Interviewer: A lone tryptophan sits on a strand of our target, UPF0235 protein A3A66_00405 from an unclassified member of the Microgenomates group. The binder is an 87-residue minibinder.

The target sequence is: MKKYLVQAWPNARANHIKEVSANVLKVKIAAPPIEGQADRELVRQLAKYFKVHRNEVTILKGMSARLKIVGIGGDE

The starting binder is: GPPYEENVNVRKKKKGKTVTVNAKARRVEEEDDDDDDDDDDDDGTLYLFKFEIELNGKRRPPLKFLFNSPSEIREAAETVADFVLLQ

The two are predicted to dock like this:
């Protein structure tokens, strides 16, 4: 499992992912920060970006926060 | 000092690693043509958080992020520290 530091920006016009430094991502999310909608969209977009299943994307810290730690991939 | 310079220090120790994060916040002035993106926050106020990081006494490259409120600085600094510890 690789860990990424992710800054999420909800309410964007379009989804966009940019790696701004090693293992640090800035993610624009086309979803409101309401009732976990932005977090669910973040997981979907990261799964697409890394070409993994959504169950391999885990928000390890920062649920509903702008700055998050996200794990990508299975254990090991 | 600058009106929005806040200093928050977070130190965490886990499994023989010691991380220190010093976080500072500075208000970013709004500019008409600096907006190459649509930020929908009505206040329009952005804060630049700079995180100076040490791992086991050795300096790491700093991180910078934009936030809407200086009140987020302590939680953000703790997240940065946890990230470094998780390597």
């Amino acid at each position: 499992m690789k860990k990424y530091l992710v800054q999420a920006w909800p309410n964007a016009r379009a989804n966009h992912i940019k790696e701004v430094s090693a293992n640090v991502l800035k993610v624009k999310i086309a979803a409101p920060p309401i009732e976990g909608q932005a977090d669910r969209e973040l997981v979907r977009q990261l799964a697409k970006y890394f070409k993994v299943h959504r169950n391999e994307v885990t928000i390890l810290k920062g649920m509903s926060a702008r700055l998050k730690i996200v794990g990508i991939g299975g254990d090991e | 000092g600058p009106p929005y310079e806040e200093n928050v220090n977070v130190r965490k120790k886990k499994k023989g690693k010691t991380v220190t994060v010093n976080a500072k916040a500075r208000r970013v002035e709004e500019e008409d043509d600096d907006d190459d993106d649509d930020d929908d926050d009505d206040d329009g106020t952005l804060y630049l958080f700079k995180f100076e990081i040490e791992l086991n006494g050795k300096r790491r490259p700093p991180l910078k992020f934009l936030f809407n409120s200086p009140s987020e600085i302590r939680e953000a600094a703790e997240t940065v520290a946890d990230f470094v510890l998780l390597q």

How do they meet?

Designer: All structures and effects here are computed rather than measured, each effect reflecting how a predicted interface scores. Binder L46 and L66 lie against that tryptophan, W9. The binder's fourth strand makes a backbone hydrogen bond to target Q7, while its helix covers a patch including target L5, L67 and I69.

Interviewer: What does D38V+N68P do to the binder?

Designer: Predicted binding is improved, and this design becomes the parent. Both positions are in loops. N68 hydrogen-bonds to target R66, whereas proline rests against both R66 and W9, and proline rings often pair well with aromatics. Position 38 has no lasting target contact with either side chain. Since the edits arrive together, neither can take sole credit.

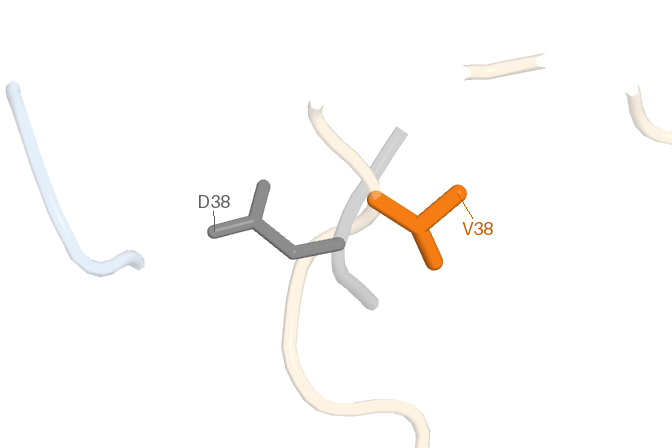
D38V, with the old binder laid onto the new pose, shows the old side chain in gray and the new in orange, with no target residue (blue in close-ups) near enough to draw. Only one of the repeated predictions is pictured each time, with dashes for its possible hydrogen bonds; some don't hold up in repeat predictions, and the text doesn't count them.

Interviewer: And L66V, on the fourth strand?

Designer: It scores level with the parent, which stays. The hydrogen bond to target Q7 uses the backbone, so valine makes it just as leucine does, which may explain the tolerance. Neighboring binder F65 also picks up target K26.

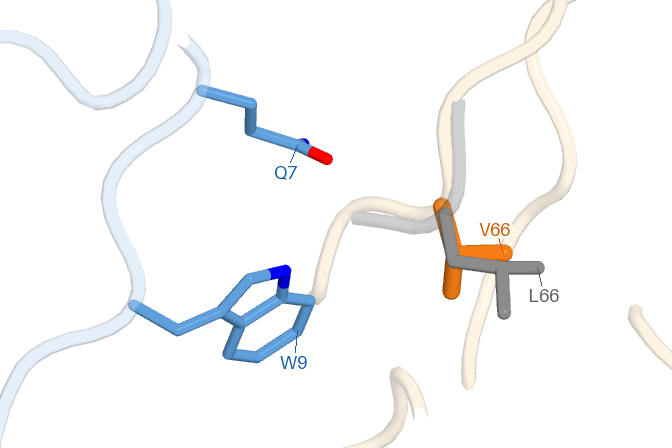
L66V is shown with target Q7 and W9.

Interviewer: What about E75W+F83M, both in the helix?

Designer: That pair is predicted to be harmful. E75 only grazes target A65, while tryptophan lies against K61, G62 and A65. Methionine at 83 keeps target K3, Y4, L5 and I69 but loses N23. A flexible chain may fill that patch less well than a flat ring, though the tryptophan could also be responsible.

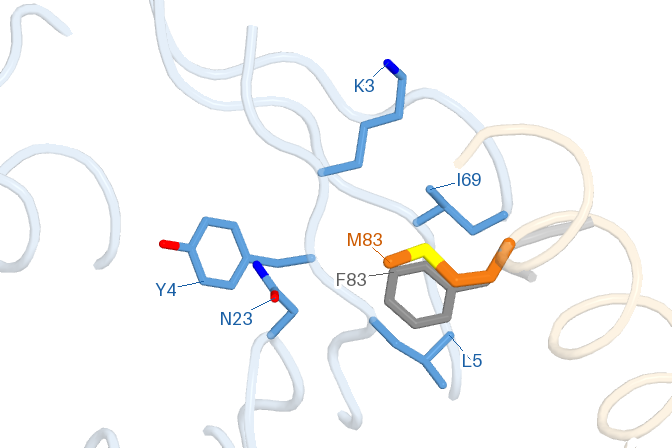
F83M is shown with target K3, Y4, L5, N23 and I69.

Interviewer: How does I73F fare?

Designer: It scores above the parent and is carried forward. Neither side chain at this helix position holds a contact with the target, but binder E72 next door gains a hydrogen bond to the backbone of target R66. The larger ring may alter how the helix sits within the binder, although that is only an inference.

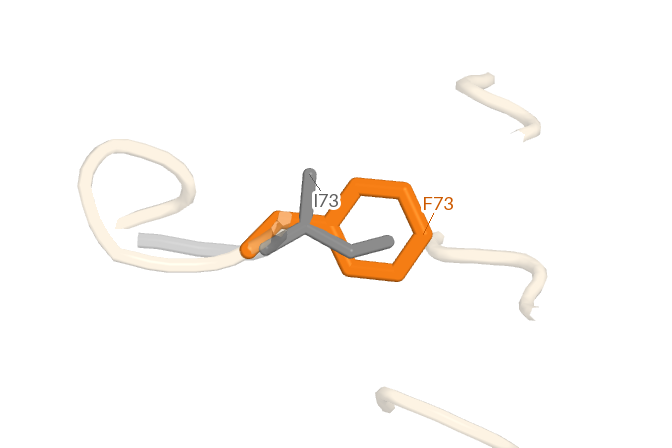
I73F is shown with no target residue close enough to draw.

Interviewer: What happens with E72Y?

Designer: Predicted binding is unchanged, so E72 stays. This loop glutamate touches target R66, forms a salt bridge with it and hydrogen-bonds to its backbone. Tyrosine keeps only the packing, while binder D40 gains contact with target R13, and binder F67 with target Q7. Either the polar bonds matter little or the new contacts offset their loss.

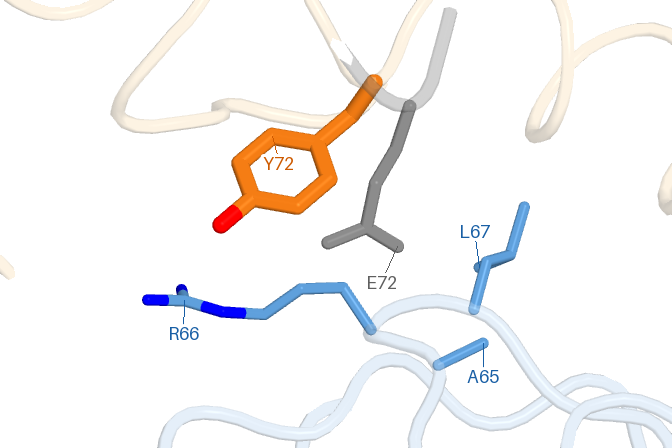
E72Y appears beside target A65, R66 and L67.

Interviewer: And L63W, on the fourth strand?

Designer: It is predicted to be harmless, without displacing the parent. Leucine just brushes target L5, S21 and V24, whereas the broader tryptophan settles onto L5 and V24. Binder F67 gains target Q7, but binder F83 loses target N23. Covering more of this hydrophobic surface brings no net advantage here.

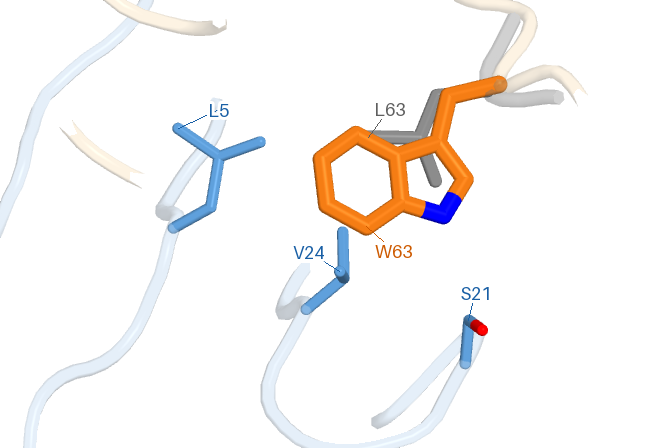
L63W appears with target L5, S21 and V24.

Interviewer: What comes of F49M+F83W?

Designer: Predicted binding is reduced. Position 49, on the third strand, has no persistent target contact either way. Tryptophan at 83 keeps target L5, N23 and I69, adds V24 and hydrogen-bonds to the K3 backbone, but gives up packing against K3 and Y4. Binder Q87 also bonds to that backbone, and binder L66 gains target W9. Meanwhile, target R66 loses its contact with binder F67 and its backbone bond to binder E72. The bigger ring may shift the fit, but F49M could equally disturb the binder's fold.

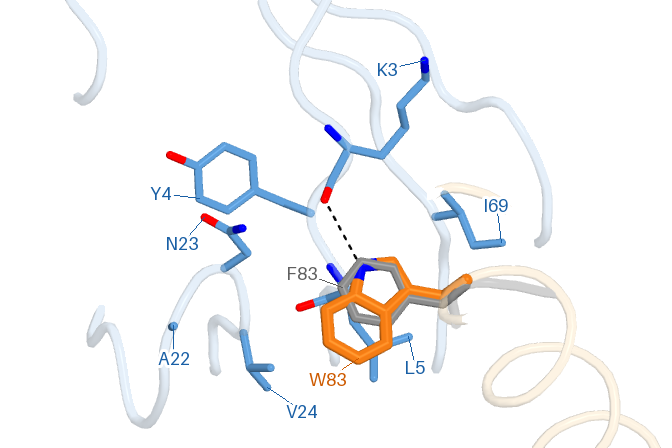
F83W is shown among target K3, Y4, L5, N23, V24 and I69.

Interviewer: How about L86N, near the end of the helix?

Designer: The design scores about the same as the parent and is not adopted. Leucine's hydrophobic contact with target I69 gives way to a backbone hydrogen bond with target K3, apparently an even exchange.

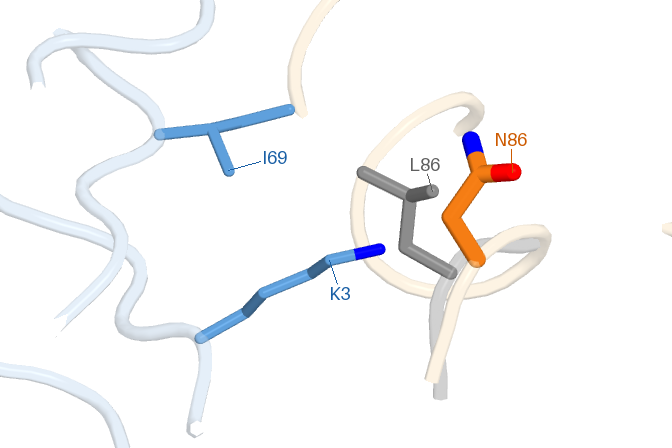
L86N is shown with target K3 and I69.

Interviewer: And L86F at the same position?

Designer: Again predicted binding is unchanged, and leucine remains. The ring keeps target I69 and extends to target K3, but the extra surface it covers seems to count for little.

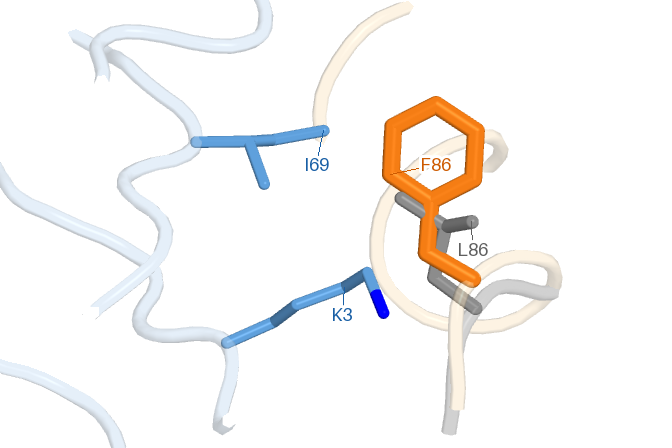
L86F appears beside target K3 and I69.

Interviewer: What does T79W+F83R do?

Designer: It scores far below the parent. In the parent's helix, T79 sits against target L67, K68 and I69, and F83 against target K3, Y4, L5, N23 and I69. The variant cannot be placed reliably, so its contacts are unknown. Tryptophan may crowd the space threonine occupies, and arginine would bring positive charge to a partly hydrophobic patch beside a lysine. Either could be at fault.

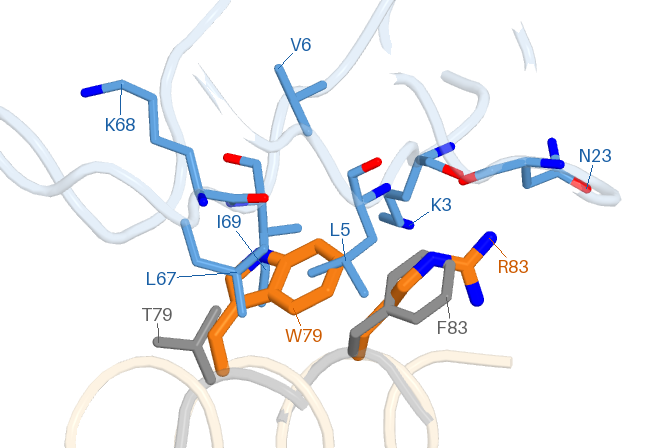
T79W+F83R is laid onto the earlier pose, with target residues including K3, L5, L67, K68 and I69.

Interviewer: And K50S, on the third strand?

Designer: This edit is predicted to be harmless, and the parent stands. Neither lysine nor serine consistently reaches the target. Binder D41 loses its salt bridge to target R13, at no evident cost.

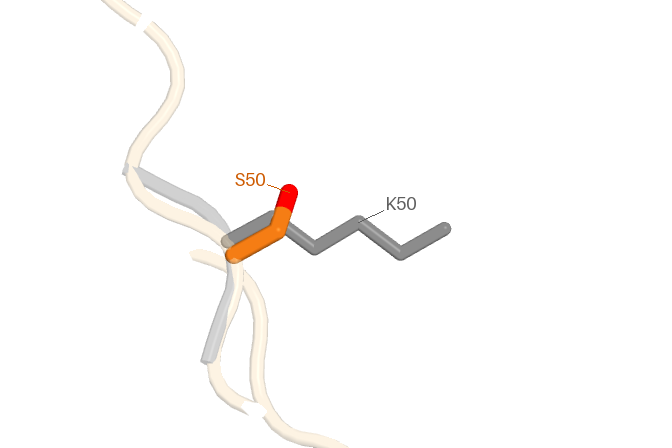
K50S is shown with no target residue in drawing range.

Interviewer: How does D41Y+A76W turn out?

Designer: It scores below the parent. Loop residue 41 trades its salt bridge with target R13 for contact with W9. In the helix, alanine scarcely reaches target L67, while tryptophan presses on both R66 and L67. Binder D40 gains a salt bridge to target K28, but binder E72 loses its own to R66, and binder T79 leaves target K68. Bulk at 76 may unsettle the helix, though the two edits cannot be separated.

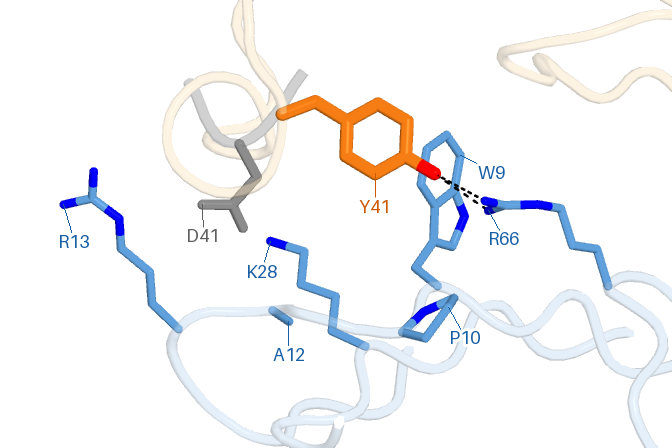
D41Y is shown with target residues including W9, R13, K28 and R66.

Interviewer: What about A76V alone?

Designer: Predicted binding holds steady, so alanine stays. Valine makes fuller contact with target L67 and binder F67 gains target Q7, while binder T79 and F83 lose target K68 and N23, respectively. There seems to be room for a modest side chain, but no reward for it.

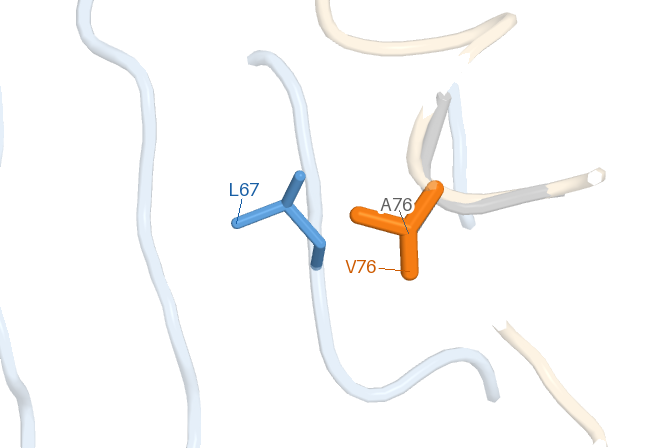
A76V appears next to target L67.

Interviewer: And D42G+E54L?

Designer: The pair scores on a par with the parent and is not kept. Glycine removes the hydrogen bond and packing between loop residue D42 and target W9, and the salt bridge from binder D41 to target R13 goes too. Binder V38 now meets W9, perhaps compensating. Position 54, on the third strand, has no stable target contact before or after.

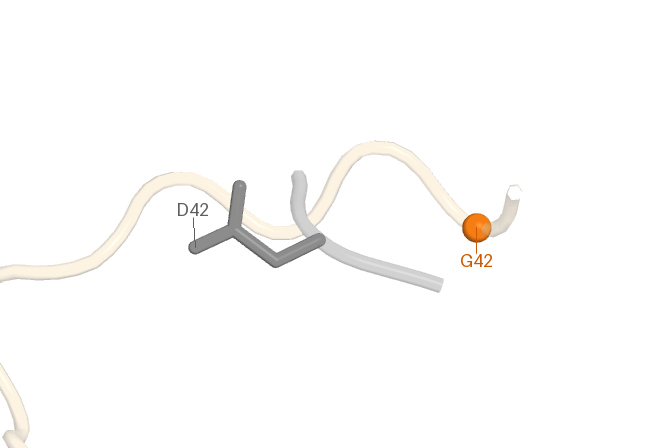
D42G is shown with the old binder laid onto the new pose and no target residue near enough to draw.

Interviewer: What does the charge reversal E78K do?

Designer: It leaves predicted binding unchanged, and the parent with it. Both side chains at this helix position only skim target K61, which may be why a like charge is tolerated. Binder E75 also gains a salt bridge to that lysine.

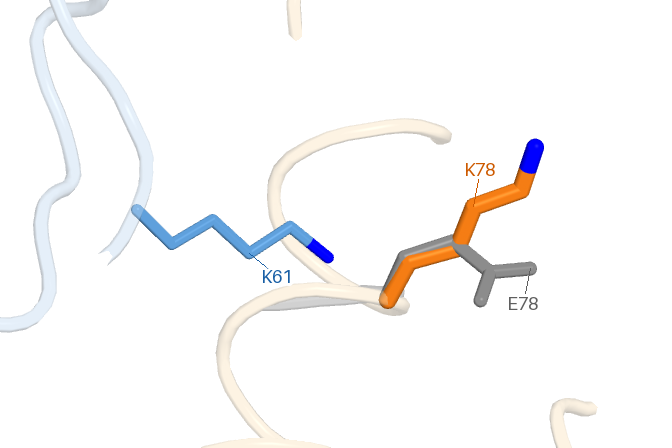
E78K is shown with target K61.

Interviewer: How about D42W?

Designer: It is predicted to be neither helpful nor harmful, so aspartate remains. The new tryptophan still lies against target W9 but lacks the hydrogen bond. Pairing two aromatic rings offers no apparent advantage from this loop.

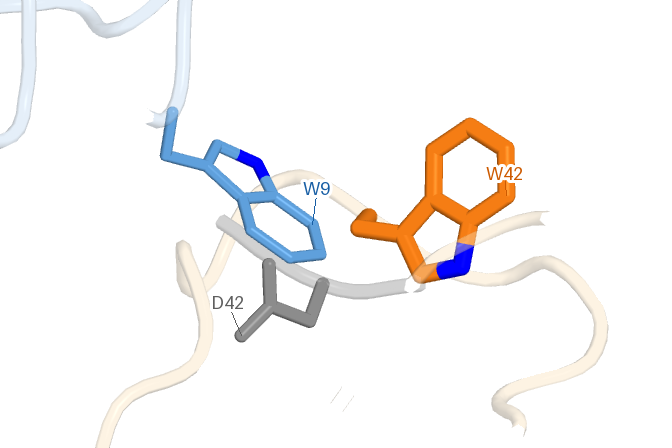
D42W appears beside target W9.

Interviewer: And L86Y?

Designer: This design scores level with the parent, which is retained. Like phenylalanine, tyrosine keeps leucine's contact with target I69 and adds target K3. This end of the helix appears to accept quite different side chains.

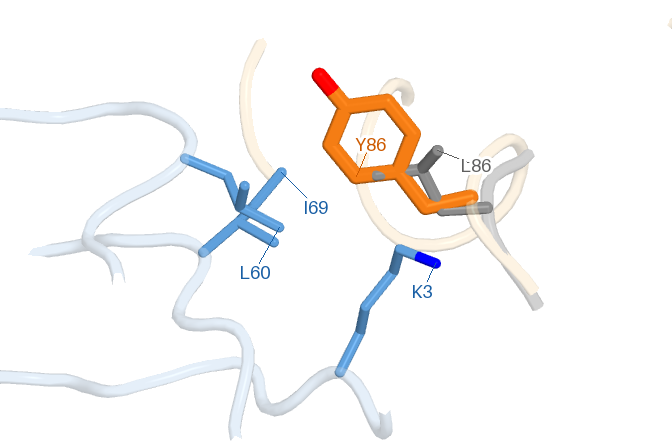
L86Y is shown with target K3, L60 and I69.

Interviewer: What happens with P68L+F83K?

Designer: Predicted binding is sharply reduced. The edits remove the proline lying against target W9 and R66 and the ring covering the patch around target L5 and I69. No trustworthy arrangement of the complex emerges, so new contacts cannot be read. Lysine probably suits that patch poorly, but losing proline's constraint on the loop may contribute.

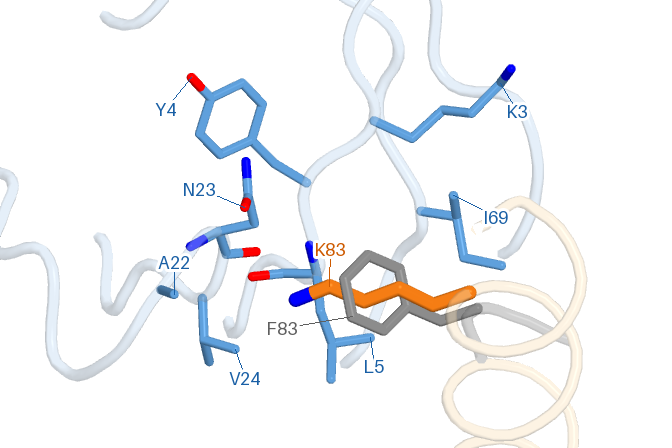
F83K is laid onto the earlier pose, with target residues including K3, Y4, L5, N23 and I69.

Interviewer: And D42G+K58V?

Designer: Together they are predicted to be harmless, though neither is carried forward. Glycine again gives up the hydrogen bond and packing with target W9, and loop position 58 makes no sustained target contact as lysine or valine. The D42 contacts look dispensable.

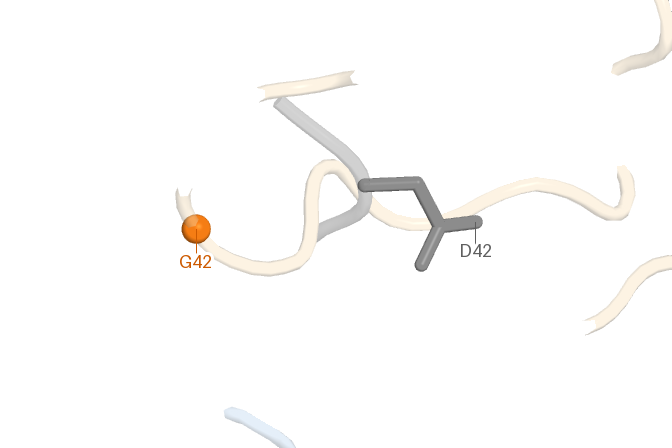
D42G appears with the old binder laid onto the new pose and no target residue within drawing range.

Interviewer: Which design is best overall?

Designer: The one carrying D38V+N68P+I73F. It scores far above the start, and its interface is predicted with confidence.

Its sequence is: GPPYEENVNVRKKKKGKTVTVNAKARRVEEEDDDDDDVDDDDDGTLYLFKFEIELNGKRRPPLKFLFPSPSEFREAAETVADFVLLQ

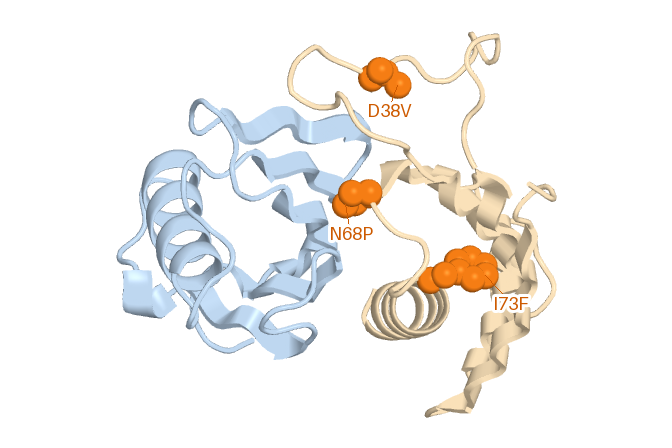
The final complex shows the target in pale blue and the binder in pale orange, with side chains that differ from the start as orange spheres.

Interviewer: So what does this target want from a binder?

Designer: The predictions favor a strand and a helix laid across the target's strands. On the binder's strand, aromatic F65 covers target L5, Q7, V24 and L67, and either leucine or valine at 66 supplies the backbone bond to Q7. On the helix, compact T79 meets target L67 through I69, acidic D82 pairs with target K61, and F83 covers the patch around target L5 and I69. Support for F65 and D82 comes from modelled contacts alone.

They also favor proline at binder position 68, against target W9 and R66, in company with valine at 38, and phenylalanine at 73, whose benefit seems indirect. Binder positions 42 and 86 tolerate varied side chains, and extra packing from 63 or 86 brings no predicted gain.

The changes to avoid are replacing binder F83, especially with a positive residue, and putting tryptophan at helix positions 75, 76 or 79. Every such design scores below its parent, although each carries two edits, so the blame on any one is inferred.